# Mutating an antibody Fv against Psittacicella BolA

A tyrosine on a helix, offering both a ring for packing and a hydroxyl for hydrogen bonding, marks this site on the cell division protein BolA from Psittacicella. All structures and outcomes here were computed, and none was checked by experiment.

Target sequence: MEDLISRIGEELKKLDLIDFKVFLESNHVTIVAVSELFTDMSLLKKQQYIMRATKPFLASGEIHAVHIKAFTPEQWKVEKFQYQ

Starting Fv: VH: QVQLVQSGAEVKKPGASVKVSCKASGYTSDNYLDSWVRQAPGQGIEWMGWILDVVDHANYAQKVQGRVTMTTDRSTSTAYMDLRSLRSDDTAVYYCARLDLAIKVGGEPHPTEFVWGQGTTVTVSS VL: DVVMTQSPLSLPVTLGQPASISCRSSQSVDDGSGYFGLNWFQQRPGQSPRRLIYKVSTRASGVPDRFSGSGSGTDFTLKISRVEAEDVGFYYCMQAYRGRWTFGGGTKVEIK

In silico complex, binder last:
Amino acid sequence: MEDLISRIGEELKKLDLIDFKVFLESNHVTIVAVSELFTDMSLLKKQQYIMRATKPFLASGEIHAVHIKAFTPEQWKVEKFQYQ
Amino acid sequence: QVQLVQSGAEVKKPGASVKVSCKASGYTSDNYLDSWVRQAPGQGIEWMGWILDVVDHANYAQKVQGRVTMTTDRSTSTAYMDLRSLRSDDTAVYYCARLDLAIKVGGEPHPTEFVWGQGTTVTVSS
Amino acid sequence: DVVMTQSPLSLPVTLGQPASISCRSSQSVDDGSGYFGLNWFQQRPGQSPRRLIYKVSTRASGVPDRFSGSGSGTDFTLKISRVEAEDVGFYYCMQAYRGRWTFGGGTKVEIK
Repeated sequence: MEDLISRIGEELKKLDLIDFKVFLESNHVTIVAVSELFTDMSLLKKQQYIMRATKPFLASGEIHAVHIKAFTPEQWKVEKFQYQ
Repeated sequence: QVQLVQSGAEVKKPGASVKVSCKASGYTSDNYLDSWVRQAPGQGIEWMGWILDVVDHANYAQKVQGRVTMTTDRSTSTAYMDLRSLRSDDTAVYYCARLDLAIKVGGEPHPTEFVWGQGTTVTVSS
Repeated sequence: DVVMTQSPLSLPVTLGQPASISCRSSQSVDDGSGYFGLNWFQQRPGQSPRRLIYKVSTRASGVPDRFSGSGSGTDFTLKISRVEAEDVGFYYCMQAYRGRWTFGGGTKVEIK
């Protein structure tokens, strides 16, 4: 059986993301996502885009909260060092 | 296979607006960009913008910012480009193009699904 | 804004001979990171464009292997190893860095 982090990662691969990271603490997940699409996109719309990958896990009750950090590639050049 | 069919040719006067439609048929994911470009007679290709339908977000080229609106209607699988305050230098063939962002066989995203409409001639003259 | 400069503007070639088209960007666009990267399009007379190359060097589906792309940073090249009659038309590079697209000015390929 794959762990929850891996299963969320498989859903994230269905989005056009350059890079992503998944952090799980209890039933709260933090998703870091990087895409060229995020240039000039509102925070709400970035979150809506990424949330498409988490719907199955919210519906099943496997996660209760999702925290999203969305970056453009230019932002990611600096921010990546905060996410190991 | 996705096909894009655009609305017919338009003749407009300066100051008017034009709304070009682009109807998609065939298998389609909901994760795609609809892009719009134009090509003036004897000129190269100029990008106007794209819309990401799934979150209703558009990016516009600086040259047309403020005059253009791109929208979609999922119920009819149709994208629209509305260009306002027309000038004679807006005379061009307008193309829609779709870039499918969905994952394909093997789990690797394939931006090779880049399909073009047949073009719509818009003529702006006095 | 990223400006894409193509050369030559006109490229007369002999059938069966190679052709090479250069595209230079005003800023580096070779970040290695996206599906939007550096693209090449072909537009045959009277037709809509079609994509030949994406991500600098990856041929699109159905594109003959006589087309190849290369380059990095600010300098990119499209090569046709042996020009055929059906290759007549205009060729455009396009970058999609930062979610904004810019086309080069185009190169007309024609048979001498």

HC and LC mark the antibody's heavy and light chains, and residues without a chain label belong to the target. Numbering is sequential along each chain.

In the starting model, HC L52, HC V54 and HC V55 of CDR-H2 gathered around that tyrosine, Y49, while HC D30 formed a salt bridge with R52. HC L33 and HC W50 lay against L37. The light chain met more polar ground, including D16, E36, T39, D40, E74 and K77.

Variant 1. Against the starting design, HC L52R/V55P was predicted to make a far poorer binder. The leucine had rested on Y49 and the valine on K45, Q48 and Y49, but the variant could not be placed reliably. Added charge or proline's rigid backbone may have disrupted this packing.

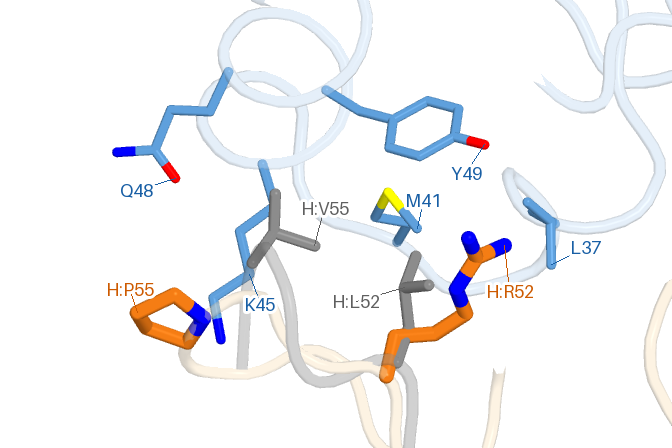
HC L52R/V55P on the earlier pose near L37, M41, K45, Q48 and Y49, with old side chains gray, new ones orange and target residues blue. Dashes in these pictures mark polar contacts in a single prediction; a bond that most other predictions lack is treated as absent in the text.

Variant 2. The LC R98N mutant was expected to bind more avidly than the starting design and was carried forward. Asparagine kept the backbone hydrogen bond to T39 and traded arginine's packing and salt bridge with E74 for a bond to that residue's backbone. Hydrogen bonds also appeared from HC H57 to the T39 backbone, LC S33 to E36 and LC Y97 to K77, although LC R100 lost its salt bridge with D40. The shorter side chain may have let neighbouring loops settle more closely.

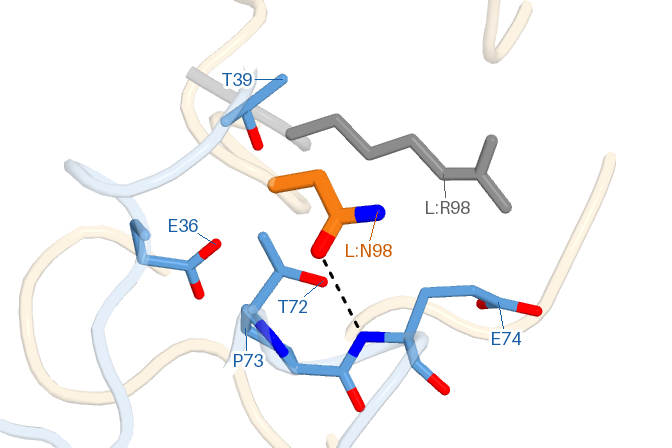
LC R98N with E36, T39, T72, P73 and E74.

Variant 3. Introduced into the best design so far, LC G34S produced a predicted loss in binding. Glycine had only grazed I18. Serine hydrogen-bonded to E36, but LC S33 lost its own bond there, so one bond merely replaced another, perhaps at a cost to the loop's shape.

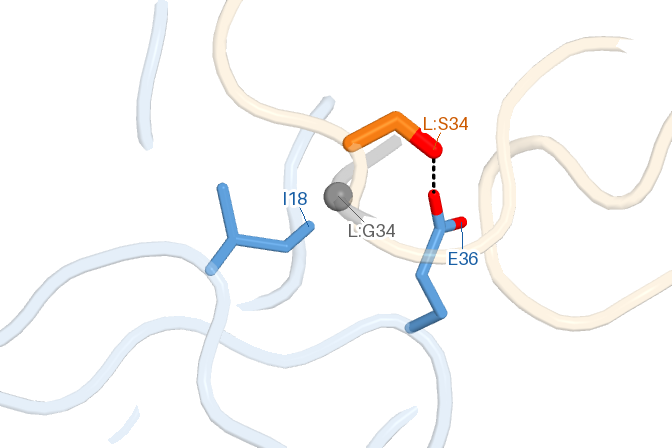
LC G34S with I18 and E36.

Variant 4. HC L52I/I103F was predicted to leave the Fv a much poorer binder than the best design so far. The original residues had packed against Y49 and against K13 and K14, respectively. No dependable pose emerged for the variant, so neither mutation could be singled out.

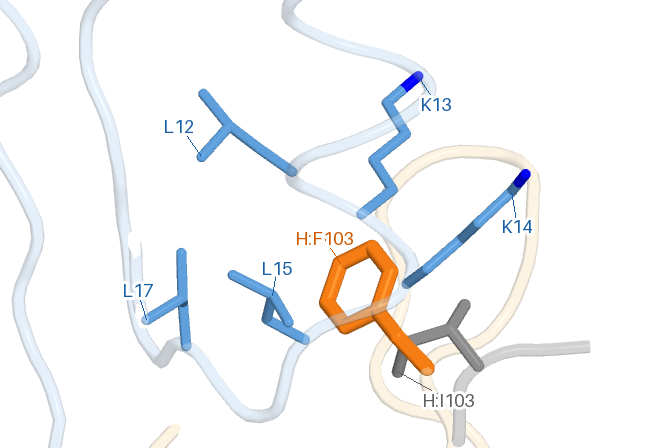
HC I103F with L12, K13, K14, L15 and L17.

Variant 5. The HC K104F mutant was expected to bind less avidly than the best design so far. Lysine had made no lasting contact, whereas phenylalanine lay against K13. LC R100 regained D40, but LC F36 came away from E36 and L37, a loss that may have outweighed the gains.

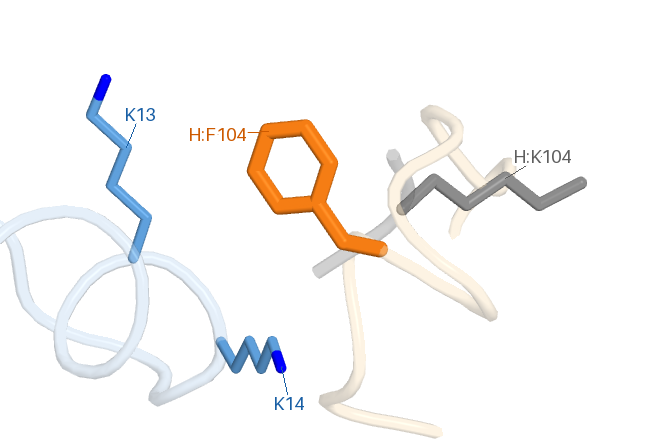
HC K104F with K13 and K14.

Variant 6. In the best design so far, HC V54Y produced a large loss in computed binding. Valine had fitted against Y49 and R52, and with tyrosine the complex had no trustworthy arrangement. The space was probably too tight for an aromatic ring.

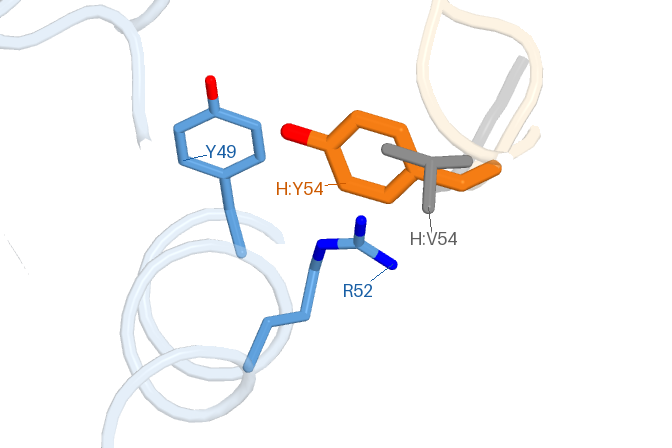
HC V54Y on the earlier pose, with Y49 and R52.

Variant 7. Against the best design so far, HC I103Y/LC Y35I was predicted to make a better binder, and both mutations were kept. HC Y103 gave up isoleucine's contacts with K13 and K14, while LC I35 packed against D16 as tyrosine had. LC S33 lost its bond to E36. These contacts did not explain the gain, and neither mutation was tested alone.

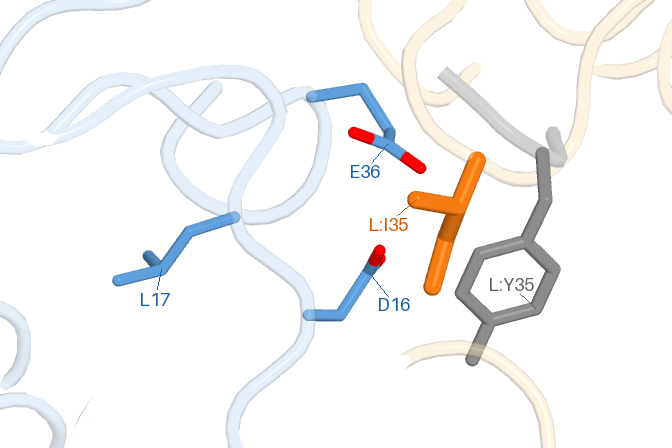
LC Y35I with D16, L17 and E36.

Variant 8. The LC D30L mutant was expected to bind more avidly and became the best design so far. Neither side chain touched the target steadily. Elsewhere, HC V55 reached M41 and LC N98 added a hydrogen bond to T39, while HC N31 lost one to the K14 backbone. The benefit was presumably indirect, perhaps from removing a negative charge near an acidic part of the target.

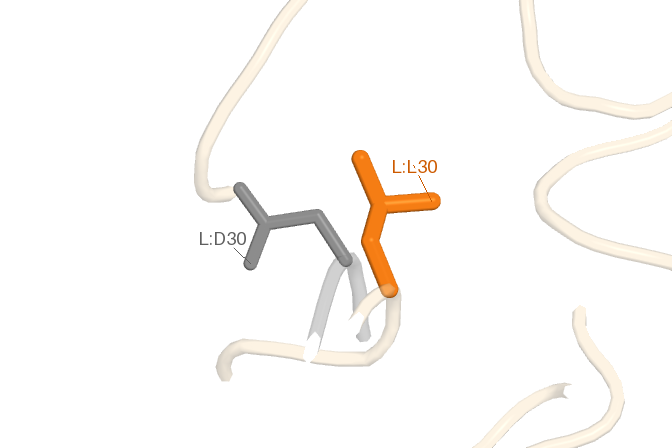
LC D30L, with no target residue close enough to draw.

Variant 9. Introduced into this newer background, LC G34S produced a loss in predicted binding. Glycine had brushed I18 and E36, but serine found no steady partner. Although new backbone bonds to E36 formed elsewhere, LC Y97 lost K77, LC N98 lost its added bond to T39 and HC L52 left L37. Serine had now been unfavorable in two backgrounds, suggesting that the loop relied on glycine.

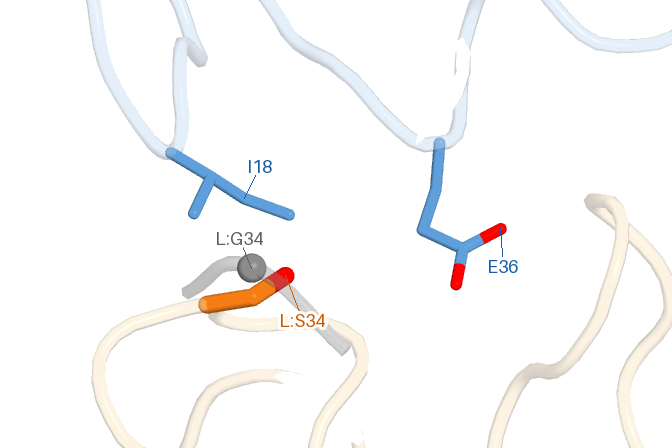
LC G34S with I18 and E36.

Variant 10. Compared with the best design so far, LC Y97F was predicted to give a poorer binder. Tyrosine had hydrogen-bonded to E74 and K77, whereas phenylalanine only skimmed E36. LC N98 also lost bonds to T39 and the E74 backbone. Because the two rings differ only by a hydroxyl, that group probably anchored this polar network.

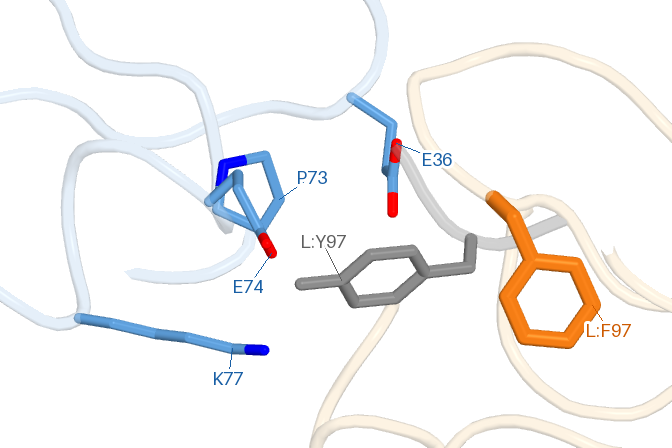
LC Y97F with E36, P73, E74 and K77.

Variant 11. The LC F36Y mutant was expected to bind far less avidly than the best design so far. Phenylalanine had made glancing contact with E36, and tyrosine made none that persisted. HC H57 lost its packing against D40, while HC N31 regained the K14 backbone. Such modest shifts did not account for so large a drop.

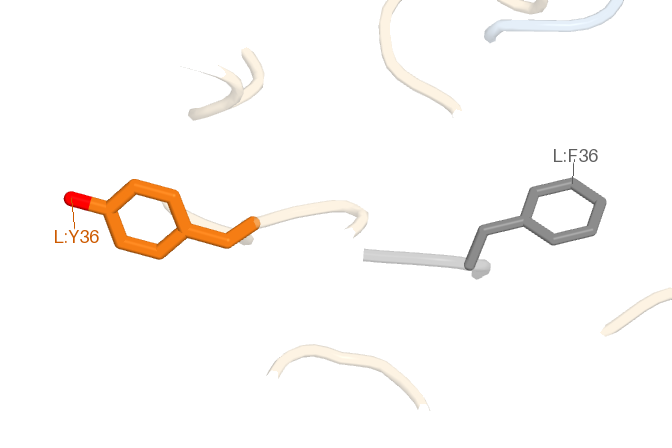
LC F36Y, with the old binder laid onto the new pose and no target residue close enough to draw.

Variant 12. Added to the best design so far, HC V54A/LC G32A lowered predicted binding. HC A54 still met Y49 and R52, but LC A32 lost glycine's faint contacts with I18, E36 and P73, and the backbone bond between LC G99 and E36 disappeared. Either thinner packing in the heavy chain or a displaced light-chain loop could have been responsible.

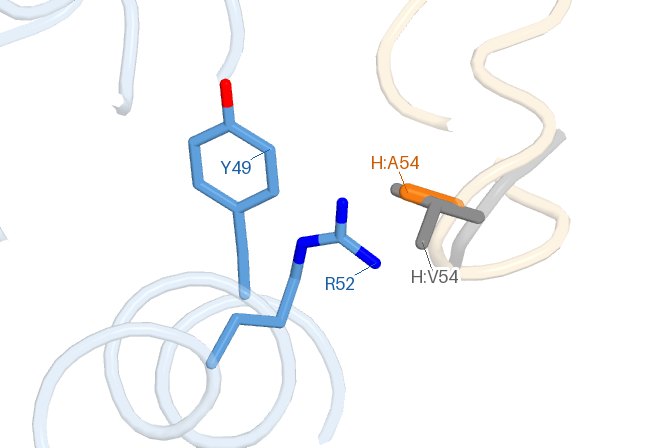
HC V54A with Y49 and R52.

Variant 13. Against the best design so far, HC V54I/LC G99Y was predicted to make a far poorer binder. Isoleucine kept the contacts with Y49 and R52. Tyrosine bonded to D16 and lay against E36 and L37, but glycine's backbone-to-backbone bond with E36 was gone. CDR-H2 also lost contacts with L37, T39 and M41, suggesting that added bulk had shifted the Fv.

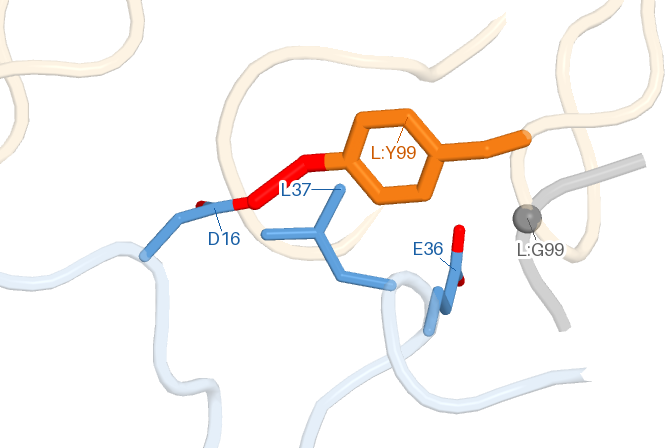
LC G99Y with D16, E36 and L37.

Variant 14. The LC G99H mutant was expected to bind much less avidly than the best design so far. Histidine packed against E36 and T39 in place of the backbone bond to E36, and the same CDR-H2 contacts vanished as in variant 13. With the heavy chain unchanged, this suggested that bulk at LC position 99 was enough to unseat distant contacts.

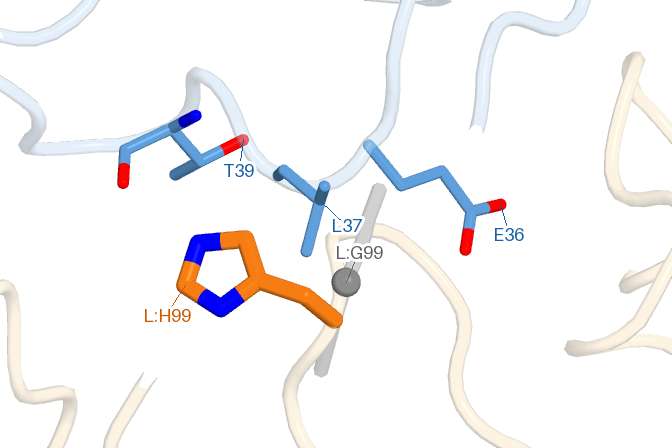
LC G99H with E36, L37 and T39.

Variant 15. Introduced into the best design so far, HC V55E produced a steep loss in modelled binding. Valine had nestled among M41, K45, Q48 and Y49, and the glutamate variant had no reliable placement. Despite the nearby lysine, this spot seemed to suit nonpolar packing, since burying a carboxylate means stripping away its water.

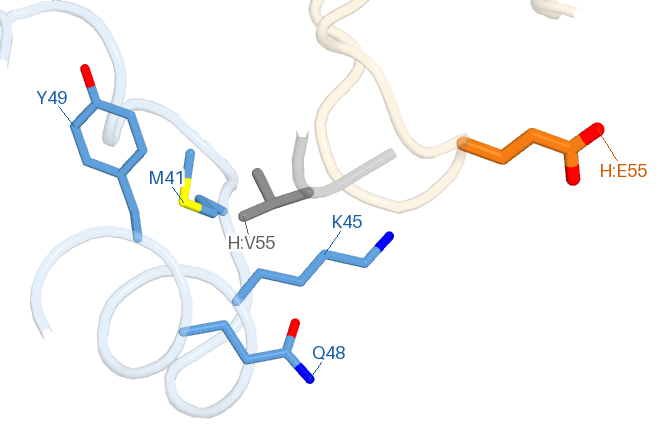
HC V55E on the earlier pose, with M41, K45, Q48 and Y49.

Variant 16. LC G34D was predicted to leave a far poorer binder than the best design so far. Aspartate lost glycine's light touch on I18 and E36, and the contacts with K77, T39 and L37 lost in variant 9 went again. A side chain here probably distorted the loop, and repulsion from E36 may explain why aspartate cost more than serine.

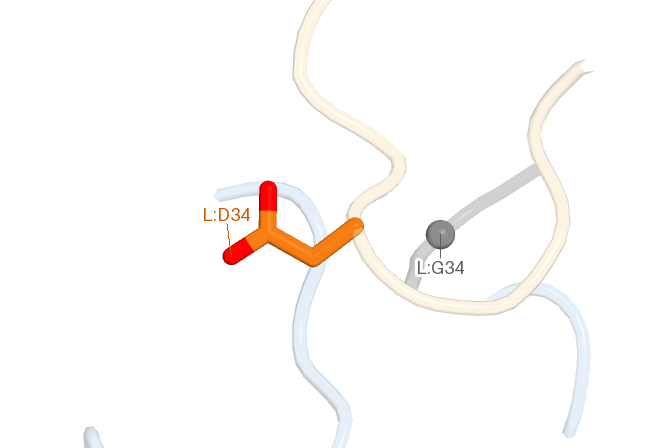
LC G34D, with the old binder laid onto the new pose and no target residue within drawing range.

Variant 17. The HC D56Y/LC G32I mutant was expected to bind less avidly than the best design so far. HC Y56 kept the backbone bond to K45, which needs no particular side chain. LC I32 lost glycine's slight contacts with I18, E36 and P73, while HC L52 left L37 and LC N98 lost a bond to T39. Both variants replacing LC G32 had fared worse, though each carried a second mutation.

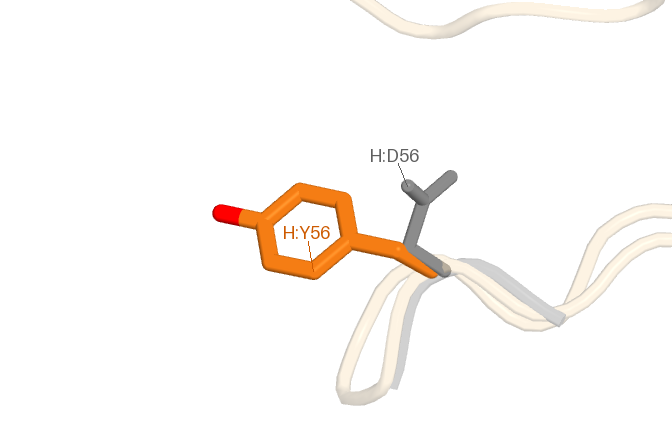
HC D56Y, with no target residue near enough to show.

Variant 18. In the best design so far, HC K104H produced a loss in predicted binding. Lysine had just reached K14, and histidine held no stable contact. LC Y97 gained packing against P73, but HC V55 lost M41 and LC N98 lost a bond to T39. As with phenylalanine, the cost seemed to arise elsewhere in the interface.

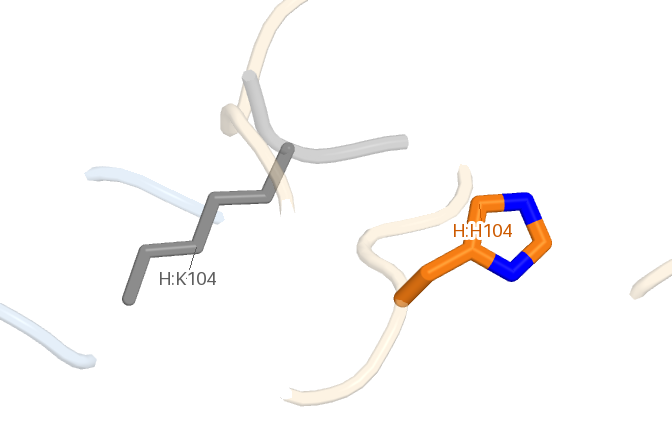
HC K104H, with the old binder laid onto the new pose and no target residue near enough to show.

The best design overall came from variant 8. It carried HC I103Y and LC D30L/Y35I/R98N and was predicted to bind far better than the start, with a confidently modelled interface.

Final Fv: VH: QVQLVQSGAEVKKPGASVKVSCKASGYTSDNYLDSWVRQAPGQGIEWMGWILDVVDHANYAQKVQGRVTMTTDRSTSTAYMDLRSLRSDDTAVYYCARLDLAYKVGGEPHPTEFVWGQGTTVTVSS VL: DVVMTQSPLSLPVTLGQPASISCRSSQSVLDGSGIFGLNWFQQRPGQSPRRLIYKVSTRASGVPDRFSGSGSGTDFTLKISRVEAEDVGFYYCMQAYNGRWTFGGGTKVEIK

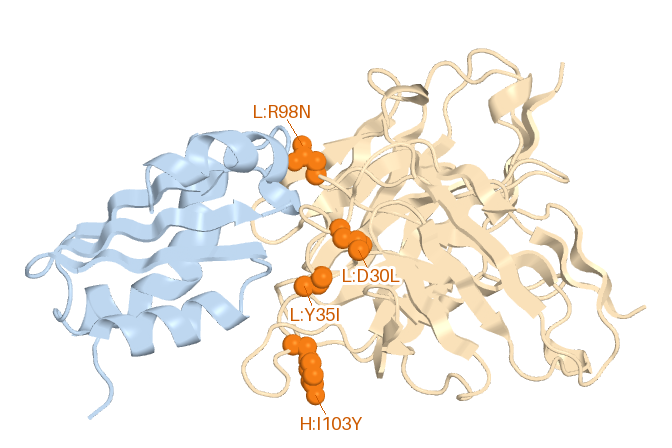
The final complex, with the target pale blue, the binder pale orange and side chains that differ from the start as orange spheres.

The predictions favor compact, nonpolar side chains against the helix bearing Y49: leucine at HC 52 and valine at HC 54 and HC 55. Around them, HC L33 and HC W50 covered L37, HC H57 met T39, D40 and M41, and HC D30 paired with R52. On the polar side, they favor neutral hydrogen-bonding groups, with the hydroxyl of LC Y97 reaching E74 and K77 and the short amide of LC N98 linking T39 to the E74 backbone.

They also favor keeping glycine at LC 34, LC 99 and, less certainly, LC 32, along with LC F36 and HC K104 despite their sparse contacts. The changes to avoid are a large ring at HC 54, a negative charge at HC 55 or LC 34, and bulk at LC 99. Against this target, a new local contact was often a poor trade when established contacts elsewhere gave way.